Student: The target is a bacterial nucleotidyltransferase domain-containing protein: MEDKRKYLPEIVKNIRQTDPYKIILFGSYAGDSFTEESDLDLLVVLDSLGIAKNYDEKMRNKMLVRRKIYNLSKRIPIDLLVYTRGEYDIVLKSENSFCNEIKKTGKLLYEKTDRNENIRGYLAN

The starting antibody Fv, with heavy (HC) and light (LC) chains each numbered sequentially, is: VH: QVQLVQSGAEVRKPGASVKVSCKASGDTSSYSEVSWVRQAPGQGLEWMGGIFLASGTANYAQAFQGRVTITANESTSTAYMELSSLRSEDTAIYYCARDEAYYDELVYWGAGTLVTVSS VL: DIQMTQSPSTLSASIGDRVTITCRASEGIGSYLAWYQQKPGKAPKLLIYKASNLESGAPSRFSGSGSGTDFTLTISSLQPDDFATYYCQQTFDTVDTFGGGTKLEIK

Here is the predicted structure of the unmutated complex.
């Protein structure tokens, strides 16, 4: 069974050209519970404090990131989630199952600042 | 520990091509990029290109675009750099170097391969 | 390709001096800059990563600073082992580039 995490260094290098705030691996590859059918699940937090105002803006944000990994995504299944920092902060406060997954097993692959922004209750590691 | 072993010194005439190999040992990761960096006598470091072993995707510095080809064999942890249409100013030591995953900095360096281009 | 301009090209200094070397990128590279030390006949050695983080085993007298386009390598009190050539490298782009180097010589 192929461990698709071997593509992560290249994926991260391409995505960070969008100047994001964070890139987070989640899902089965972050929890080390993947199967042959598992996608690489990535959360990209853009360095924008606002919240997408409408569908067009949210899609534009997603396409900004997707363009950087287009060729790789033809070869390996990547499930891409894109939030602004404002949207990310809301998600972290929600305590839903996704937030709990990010806190429990999420792996920080990239952070724009080297300073530890200690936001209580999320992202171990 | 990762150790990078490069192929031996080469002598070529102008207009020829040369292919240098770089084999990693002790490396448990195919997550890294292998870079090729050259240094002419008395000169600075010049990044030529790099390849991600997992995907085979290569990127090249503009100065070498069209003359350099970088390939890899993931199963043997070996990268190759081929430079064509050689000129005397291509006389240099050619290094391979690798990062550790997510660092992007060149932590591991080969000993270098001297390529001499003379008529 | 992102151009890296390093200065000075040659620097003469005495043991115990505080030494600074600068590197400027042609466009913003965040903190994705590395510093390397190279001695004659040897491969380069990583010294500083992500602009300001000291590589394991490197002497604490070395420090890096800067972000965006302007970066500095500082040696707080020069030692005999520090006479070498220093290179910066941007690692932000998929195409990397090195600065031209700074040769640090004994005065």
């Amino acid at each position: 069974m192929e461990d698709k995490r071997k593509y992560l260094p290249e994926i991260v290098k391409n995505i960070r050209q969008t100047d994001p705030y964070k890139i987070i691996l989640f899902g089965s590859y972050a929890g080390d519970s993947f199967t042959e059918e598992s996608d690489l699940d990535l959360l990209v937090v853009l360095d924008s404090l606002g919240i997408a105002k409408n569908y067009d803006e949210k899609m534009r944000n997603k396409m900004l990131v997707r363009r950087k990994i287009y060729n790789l995504s033809k070869r390996i299944p990547i499930d891409l989630l894109v939030y602004t920092r404002g949207e990310y902060d809301i998600v972290l406060k929600s305590e839903n199952s996704f937030c709990n997954e990010i806190k429990k097993t999420g792996k920080l692959l990239y952070e724009k600042t080297d300073r530890n922004e200690n936001i209580r209750g999320y992202l171990a590691n | 520990q990762v150790q990078l072993v490069q192929s031996g010194a080469e002598v070529r005439k102008p207009g020829a091509s040369v292919k240098v190999s770089c084999k990693a040992s002790g490396d448990t990761s195919s997550y890294s990029e292998v870079s090729w960096v050259r240094q002419a006598p008395g000169q600075g470091l010049e990044w030529m290109g790099g390849i991600f072993l997992a995907s085979g995707t290569a990127n090249y510095a503009q100065a070498f675009q069209g003359r350099v080809t970088i390939t890899a064999n993931e199963s043997t942890s070996t990268a190759y750099m081929e430079l064509s249409s050689l000129r005397s100013e291509d006389t240099a030591i050619y290094y391979c170097a690798r990062d550790e995953a997510y660092y992007d900095e060149l932590v591991y360096w080969g000993a270098g391969t001297l390529v001499t281009v003379s008529s | 390709d992102i151009q890296m301009t390093q200065s000075p090209s040659t620097l003469s200094a005495s043991i115990g001096d505080r030494v600074t070397i600068t590197c400027r990128a042609s466009e913003g590279i965040g903190s994705y800059l590395a510093w390397y030390q190279q001695k004659p006949g040897k491969a380069p050695k990583l010294l500083i990563y992500k602009a300001s983080n000291l590589e394991s085993g490197a002497p604490s007298r070395f420090s890096g600073s800067g972000s965006g386009t302007d970066f500095t390598l500082t040696i707080s009190s020069l030692q005999p082992d520090d006479f070498a050539t220093y290179y910066c490298q941007q690692t932000f782009d998929t195409v990397d580039t090195f600065g031209g180097g700074t040769k640090l010589e004994i005065k």

Tutor: Every structure and binding outcome here is computed rather than measured.

Student: Should I prioritize HC F52D/Y102W?

Tutor: HC F52, in CDR-H2, rests on target E10 and K13, and HC Y102, in CDR-H3, on target L8, P9, V12 and L109. No, predicted binding falls sharply, and no reliable pose emerges. Aspartate may repel target E10, or tryptophan may be too bulky.

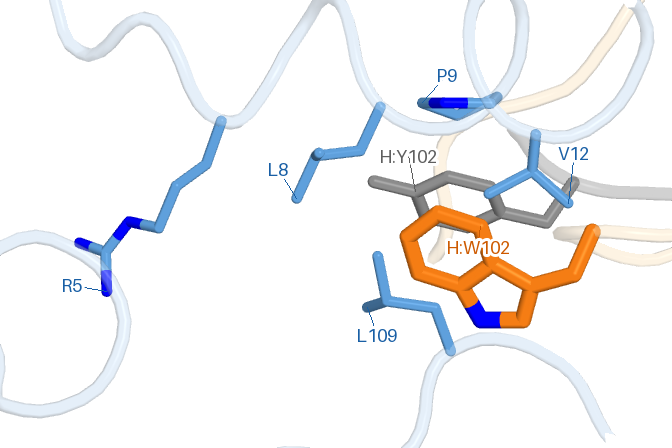
HC Y102W with target R5, L8, P9, V12 and L109, showing the old side chain in gray, the new in orange and the target's residues in blue. Throughout, dashed lines are the polar contacts of just the one model drawn; the description keeps to bonds found in a majority of the models.

Student: True or false: HC E100R/Y102F weakens binding.

Tutor: In CDR-H3, HC E100 has no lasting contact, while HC Y102 covers that nonpolar patch. False, predicted binding strengthens, and this becomes the baseline. The arginine finds no steady partner, and the phenylalanine keeps target L8, P9 and V12. Shedding a hydroxyl may suit the patch, but either substitution could be responsible.

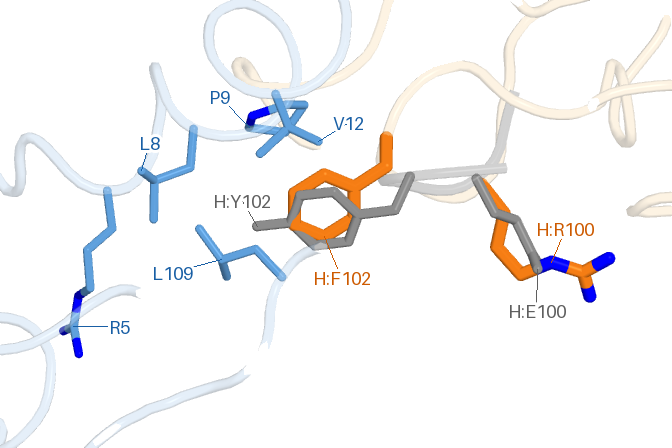
HC E100R/Y102F with target R5, L8, P9, V12 and L109.

Student: Is HC F52I/F102R likely to hurt?

Tutor: HC F52 lies against target E10, and HC F102 against target L8, P9 and V12. Yes, it likely hurts badly. Isoleucine keeps its contact, but the pose moves and arginine ends up at target A124. The nonpolar patch probably rejects a charge.

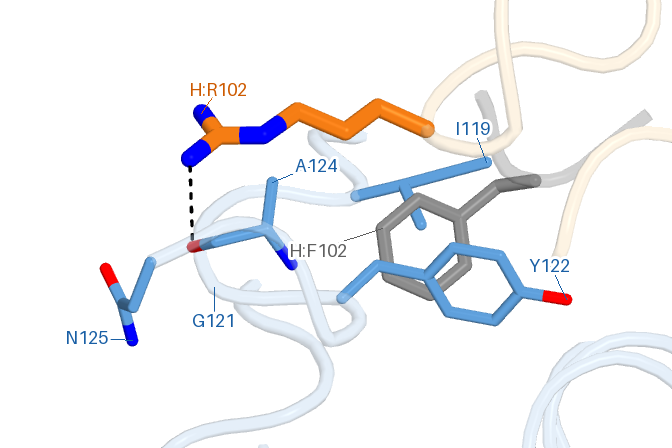
HC F102R with target I119, Y122 and A124, the old binder overlaid on the new pose.

Student: Does HC A54V enhance affinity over the baseline?

Tutor: HC A54, in CDR-H2, sits against target K6 and Y7. No, predicted affinity is greatly diminished. Valine touches the same residues, but HC Y31 loses target P9. A branched side chain may hold the binder off this helix.

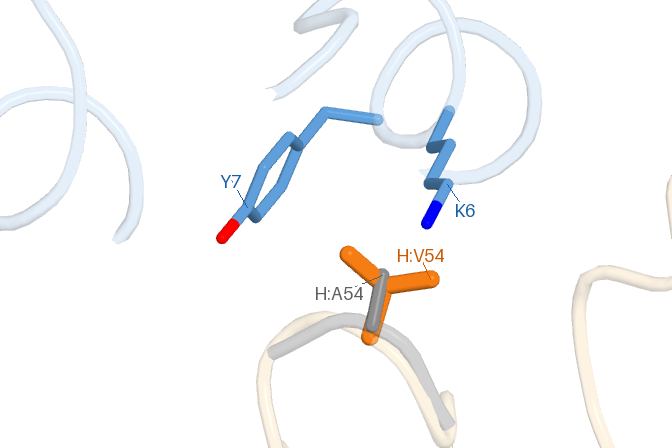
HC A54V with target K6 and Y7.

Student: Is HC T57A/F102V expected to enhance or reduce affinity?

Tutor: HC T57, in CDR-H2, hydrogen-bonds to target E10, and HC F102 covers the nonpolar patch. It is expected to reduce it. Alanine cannot make that bond, and valine leaves the patch for target R120. Either loss could matter.

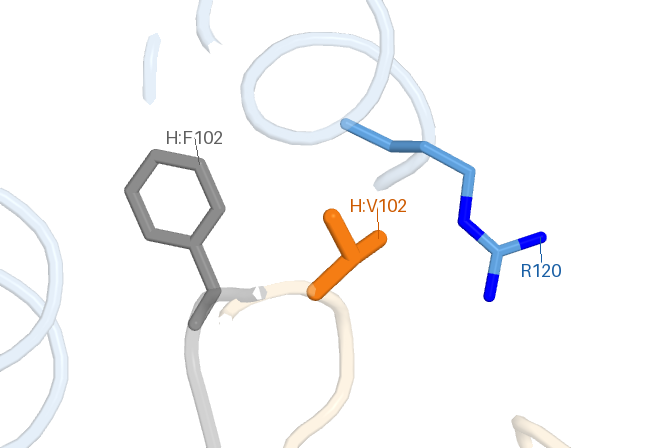
HC F102V with target R120, the old binder overlaid on the new pose.

Student: Would HC Y31F/LC Y32G bind better or worse?

Tutor: HC Y31, in CDR-H1, touches target K6 and P9, and LC Y32, in CDR-L1, touches target R16 and Y110. Predicted binding is about the same, so the baseline stays. Neither new residue holds a contact, but in a shifted pose HC Y103 reaches target Y110 and E111, perhaps compensating.

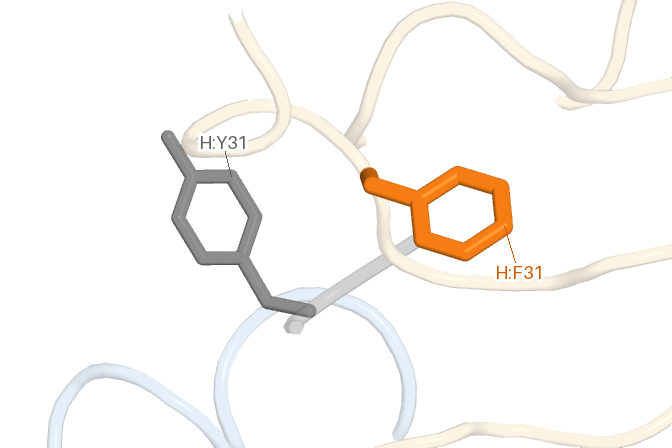
HC Y31F with no target residue close enough to draw, the old binder overlaid on the new pose.

Student: Should I prioritize LC D96Y?

Tutor: LC D96, in CDR-L3, forms a salt bridge with target K13. Yes, predicted binding rises, and we carry it forward. Tyrosine both hydrogen-bonds to that lysine and lies against it. The pose adjusts, bringing HC F52 onto target P9 and HC Y103 onto target Y110. Lysine has a long hydrocarbon stem, and covering it may be worth more than pairing charges.

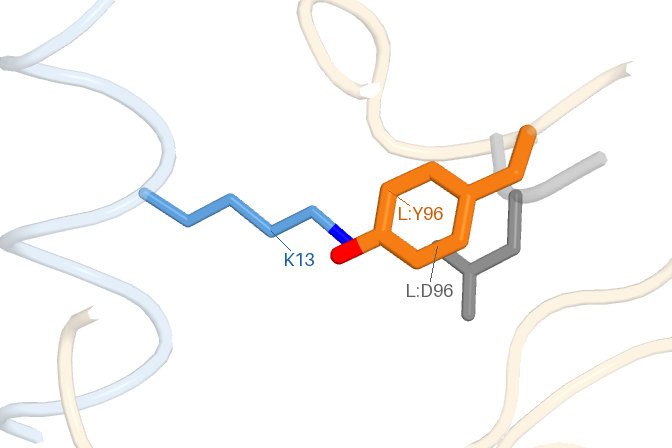
LC D96Y with target K13.

Student: True or false: HC T28V/LC F92I weakens binding.

Tutor: HC T28, in CDR-H1, grazes target A124. LC F92, in CDR-L3, rests on target Q17 and bonds to it through its own backbone. False, predicted binding barely shifts, and we keep the baseline. Valine skims target N125 and isoleucine skims target Q17, so neither original side chain seems essential.

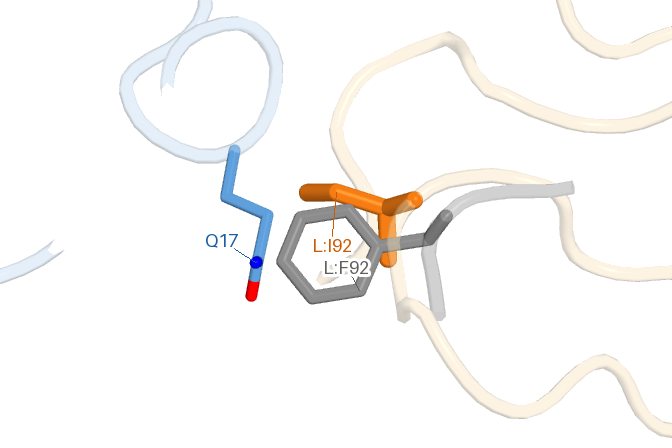
LC F92I with target Q17.

Student: Is HC R100W/LC F92Y likely to hurt?

Tutor: HC R100 now sits near the like-charged target R120, and LC F92 holds target Q17. Yes, it likely hurts. Tryptophan lies against target R115, E117 and R120, and tyrosine stays on target Q17, but LC K50 loses its hydrogen bond to target Y110. A large ring may fit poorly among those charges, though its effect is not isolated.

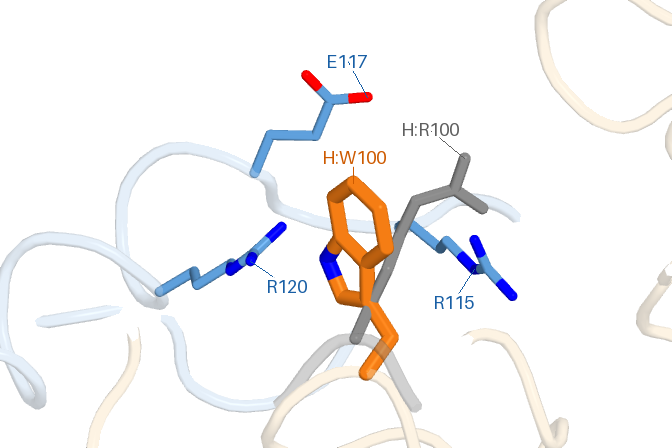
HC R100W with target R115, E117 and R120.

Student: Does HC A54T enhance affinity?

Tutor: HC A54 currently touches target K6. No, predicted affinity drops steeply. Threonine also reaches target Y7, but LC Y32 and LC F92 lose hydrogen bonds to target R16 and Q17. Threonine branches like valine, which suggests that shape matters here more than polarity.

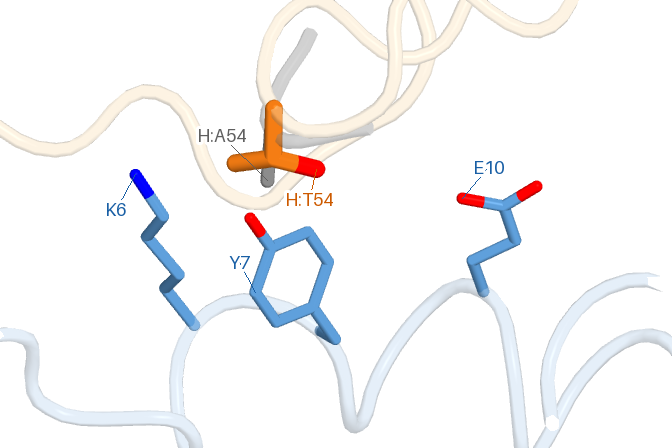
HC A54T with target K6, Y7 and E10, the old binder overlaid on the new pose.

Student: Is HC A54V/LC Y32V expected to enhance or reduce affinity?

Tutor: HC A54 touches target K6. LC Y32 now lies on target R16 and hydrogen-bonds to its backbone and to target D19 and Y110. A large reduction is expected. The pose moves, HC V54 meets target K6 and Y7, and LC V32 only rests on target R16. HC A54V was costly alone, so the LC share is unclear.

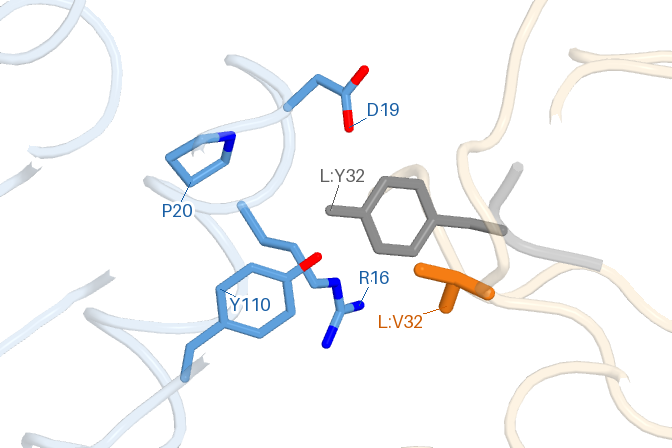
LC Y32V with target R16, D19, P20 and Y110.

Student: Would HC R100D/LC T94W bind better or worse?

Tutor: HC R100 is near target R120, and LC T94, in CDR-L3, rests on target K13 with a backbone hydrogen bond. It is predicted to bind much worse. Aspartate touches target R120 without a salt bridge. Tryptophan spreads over target K13, N14 and Q17 but loses the backbone bond. Its bulk may unseat the loop, though the aspartate could also be costly.

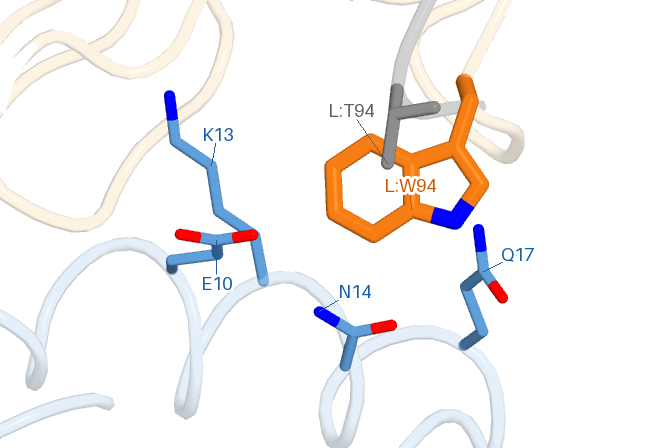
LC T94W with target E10, K13, N14 and Q17.

Student: Should I prioritize LC Y32F/D93L?

Tutor: LC Y32 hydrogen-bonds to target R16, D19 and Y110, while LC D93, in CDR-L3, brushes target K13 and Q17. No, predicted binding falls. In a shifted pose, phenylalanine touches target R16 and Y110 without those bonds, and leucine meets target Q17. The hydroxyl may matter in this baseline, although an earlier one tolerated the mutant with glycine there.

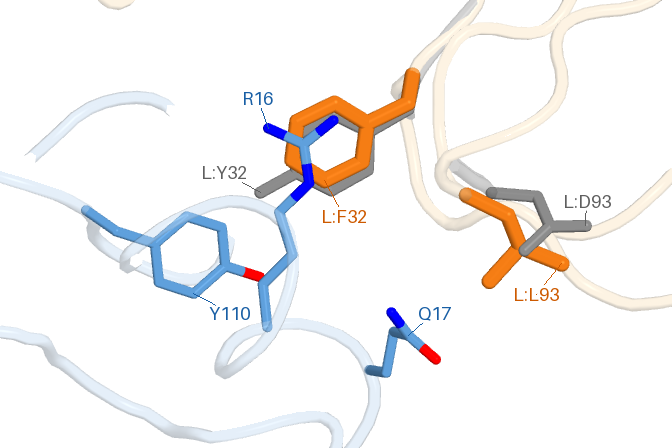
LC Y32F/D93L with target R16, Q17 and Y110, the old binder overlaid on the new pose.

Student: True or false: HC D104E weakens binding.

Tutor: HC D104, in CDR-H3, lies against target R16 and forms a salt bridge with it. True, predicted binding weakens. Glutamate keeps the bridge, but the pose moves and HC Y31 and HC F52 lose target P9. The extra length probably pushes the binder out of place.

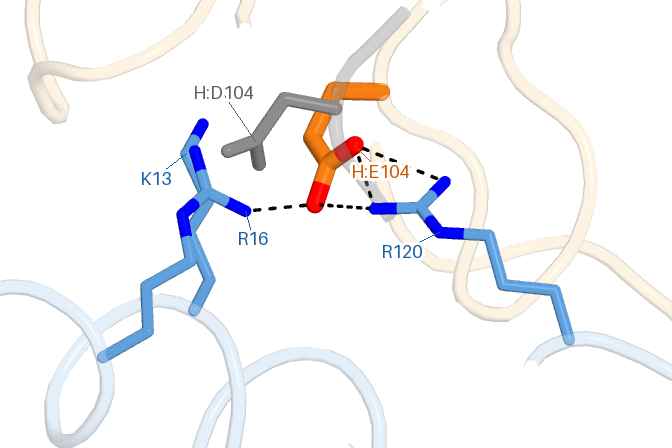
HC D104E with target K13, R16 and R120.

Student: Is HC A54G/Y103L likely to hurt?

Tutor: HC A54 touches target K6. HC Y103, in CDR-H3, rests on target Y110 and R120 and hydrogen-bonds to the backbone of target E111. Yes, it likely hurts. Glycine hardly reaches target K6, and leucine sits at target N116 and R120, away from the strand bearing Y110 and E111. Either lost contact could explain it.

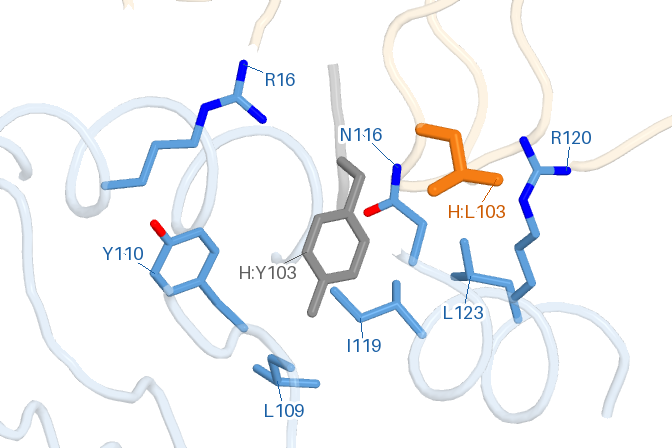
HC Y103L with target Y110, N116, I119 and R120.

Student: Does HC D104S/LC Y49R enhance affinity?

Tutor: HC D104 pairs with target R16, and LC Y49, in the framework, touches and hydrogen-bonds to target R115. Yes, predicted affinity is enhanced, making this the baseline. Serine hydrogen-bonds to target R16, while arginine only grazes target D114 and N116. The contacts do not explain the gain. A short residue may fit better beside target R16, as the glutamate result suggests, but neither substitution is isolated.

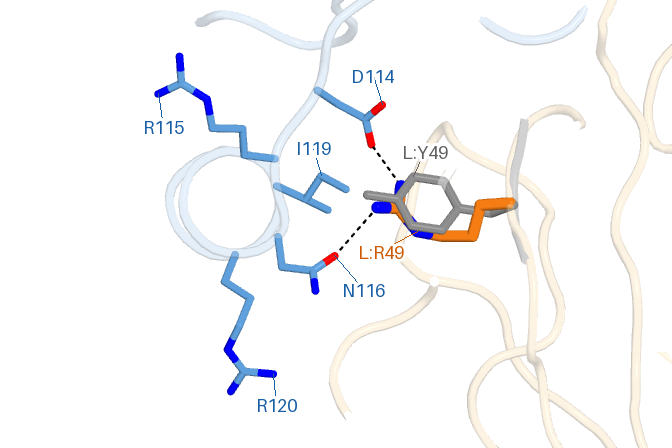
LC Y49R with target D114, R115 and N116.

Student: Is LC G30K/F92Y expected to enhance or reduce affinity?

Tutor: LC G30, in CDR-L1, has no lasting contact, and LC F92 holds target Q17. Neither is expected, so the baseline stands. The pose shifts, lysine touches target D19 without a salt bridge, and tyrosine only skims target Q17. The gain and loss may cancel.

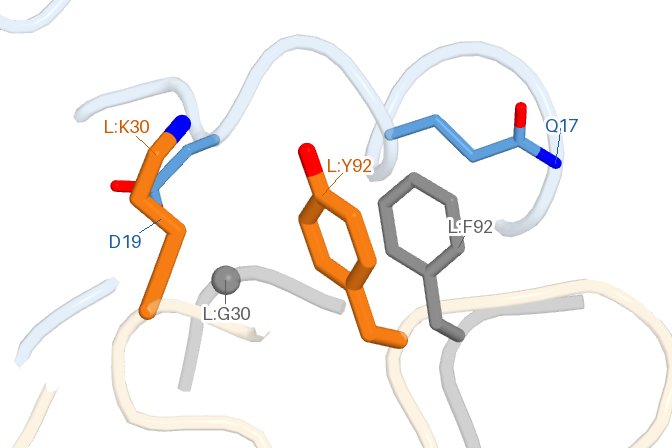
LC G30K/F92Y with target Q17 and D19.

Student: Which design is best overall?

Tutor: The one carrying HC E100R/Y102F/D104S and LC Y49R/D96Y. It has a confidently modelled interface and is predicted to bind far better than the start: VH: QVQLVQSGAEVRKPGASVKVSCKASGDTSSYSEVSWVRQAPGQGLEWMGGIFLASGTANYAQAFQGRVTITANESTSTAYMELSSLRSEDTAIYYCARDRAFYSELVYWGAGTLVTVSS VL: DIQMTQSPSTLSASIGDRVTITCRASEGIGSYLAWYQQKPGKAPKLLIRKASNLESGAPSRFSGSGSGTDFTLTISSLQPDDFATYYCQQTFDTVYTFGGGTKLEIK

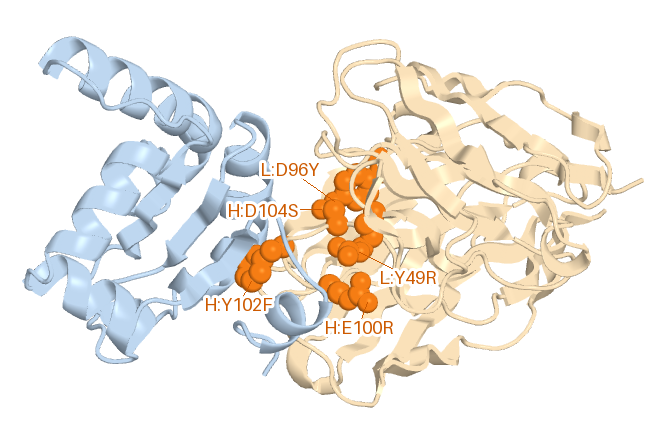
The final complex, with the target in pale blue, the binder in pale orange and side chains that differ from the start as orange spheres.

Student: What does this target want from a binder?

Tutor: The predictions favor a close fit along the target helix from R5 to Q17 and the strand from L109 to E111. They favor phenylalanine at HC 102 over target L8, P9, V12 and L109, and tyrosine at LC 96 against target K13, which also pairs with HC E33. Around target K6 and E10, they favor alanine at HC 54, with HC F52 for packing and HC T57 for hydrogen bonding. Tyrosines at HC 103 and LC 32 engage the strand, and a short polar residue at HC 104 meets target R16. LC 92 seems more tolerant.

They disfavor branching at HC 54 and extra length at HC 104. Less certainly, since those substitutions come in pairs, they disfavor charge or a small side chain at HC 102, and tryptophan at HC 100 or LC 94. Extra contacts or a retained salt bridge seem to offer little if they displace the rest of the interface.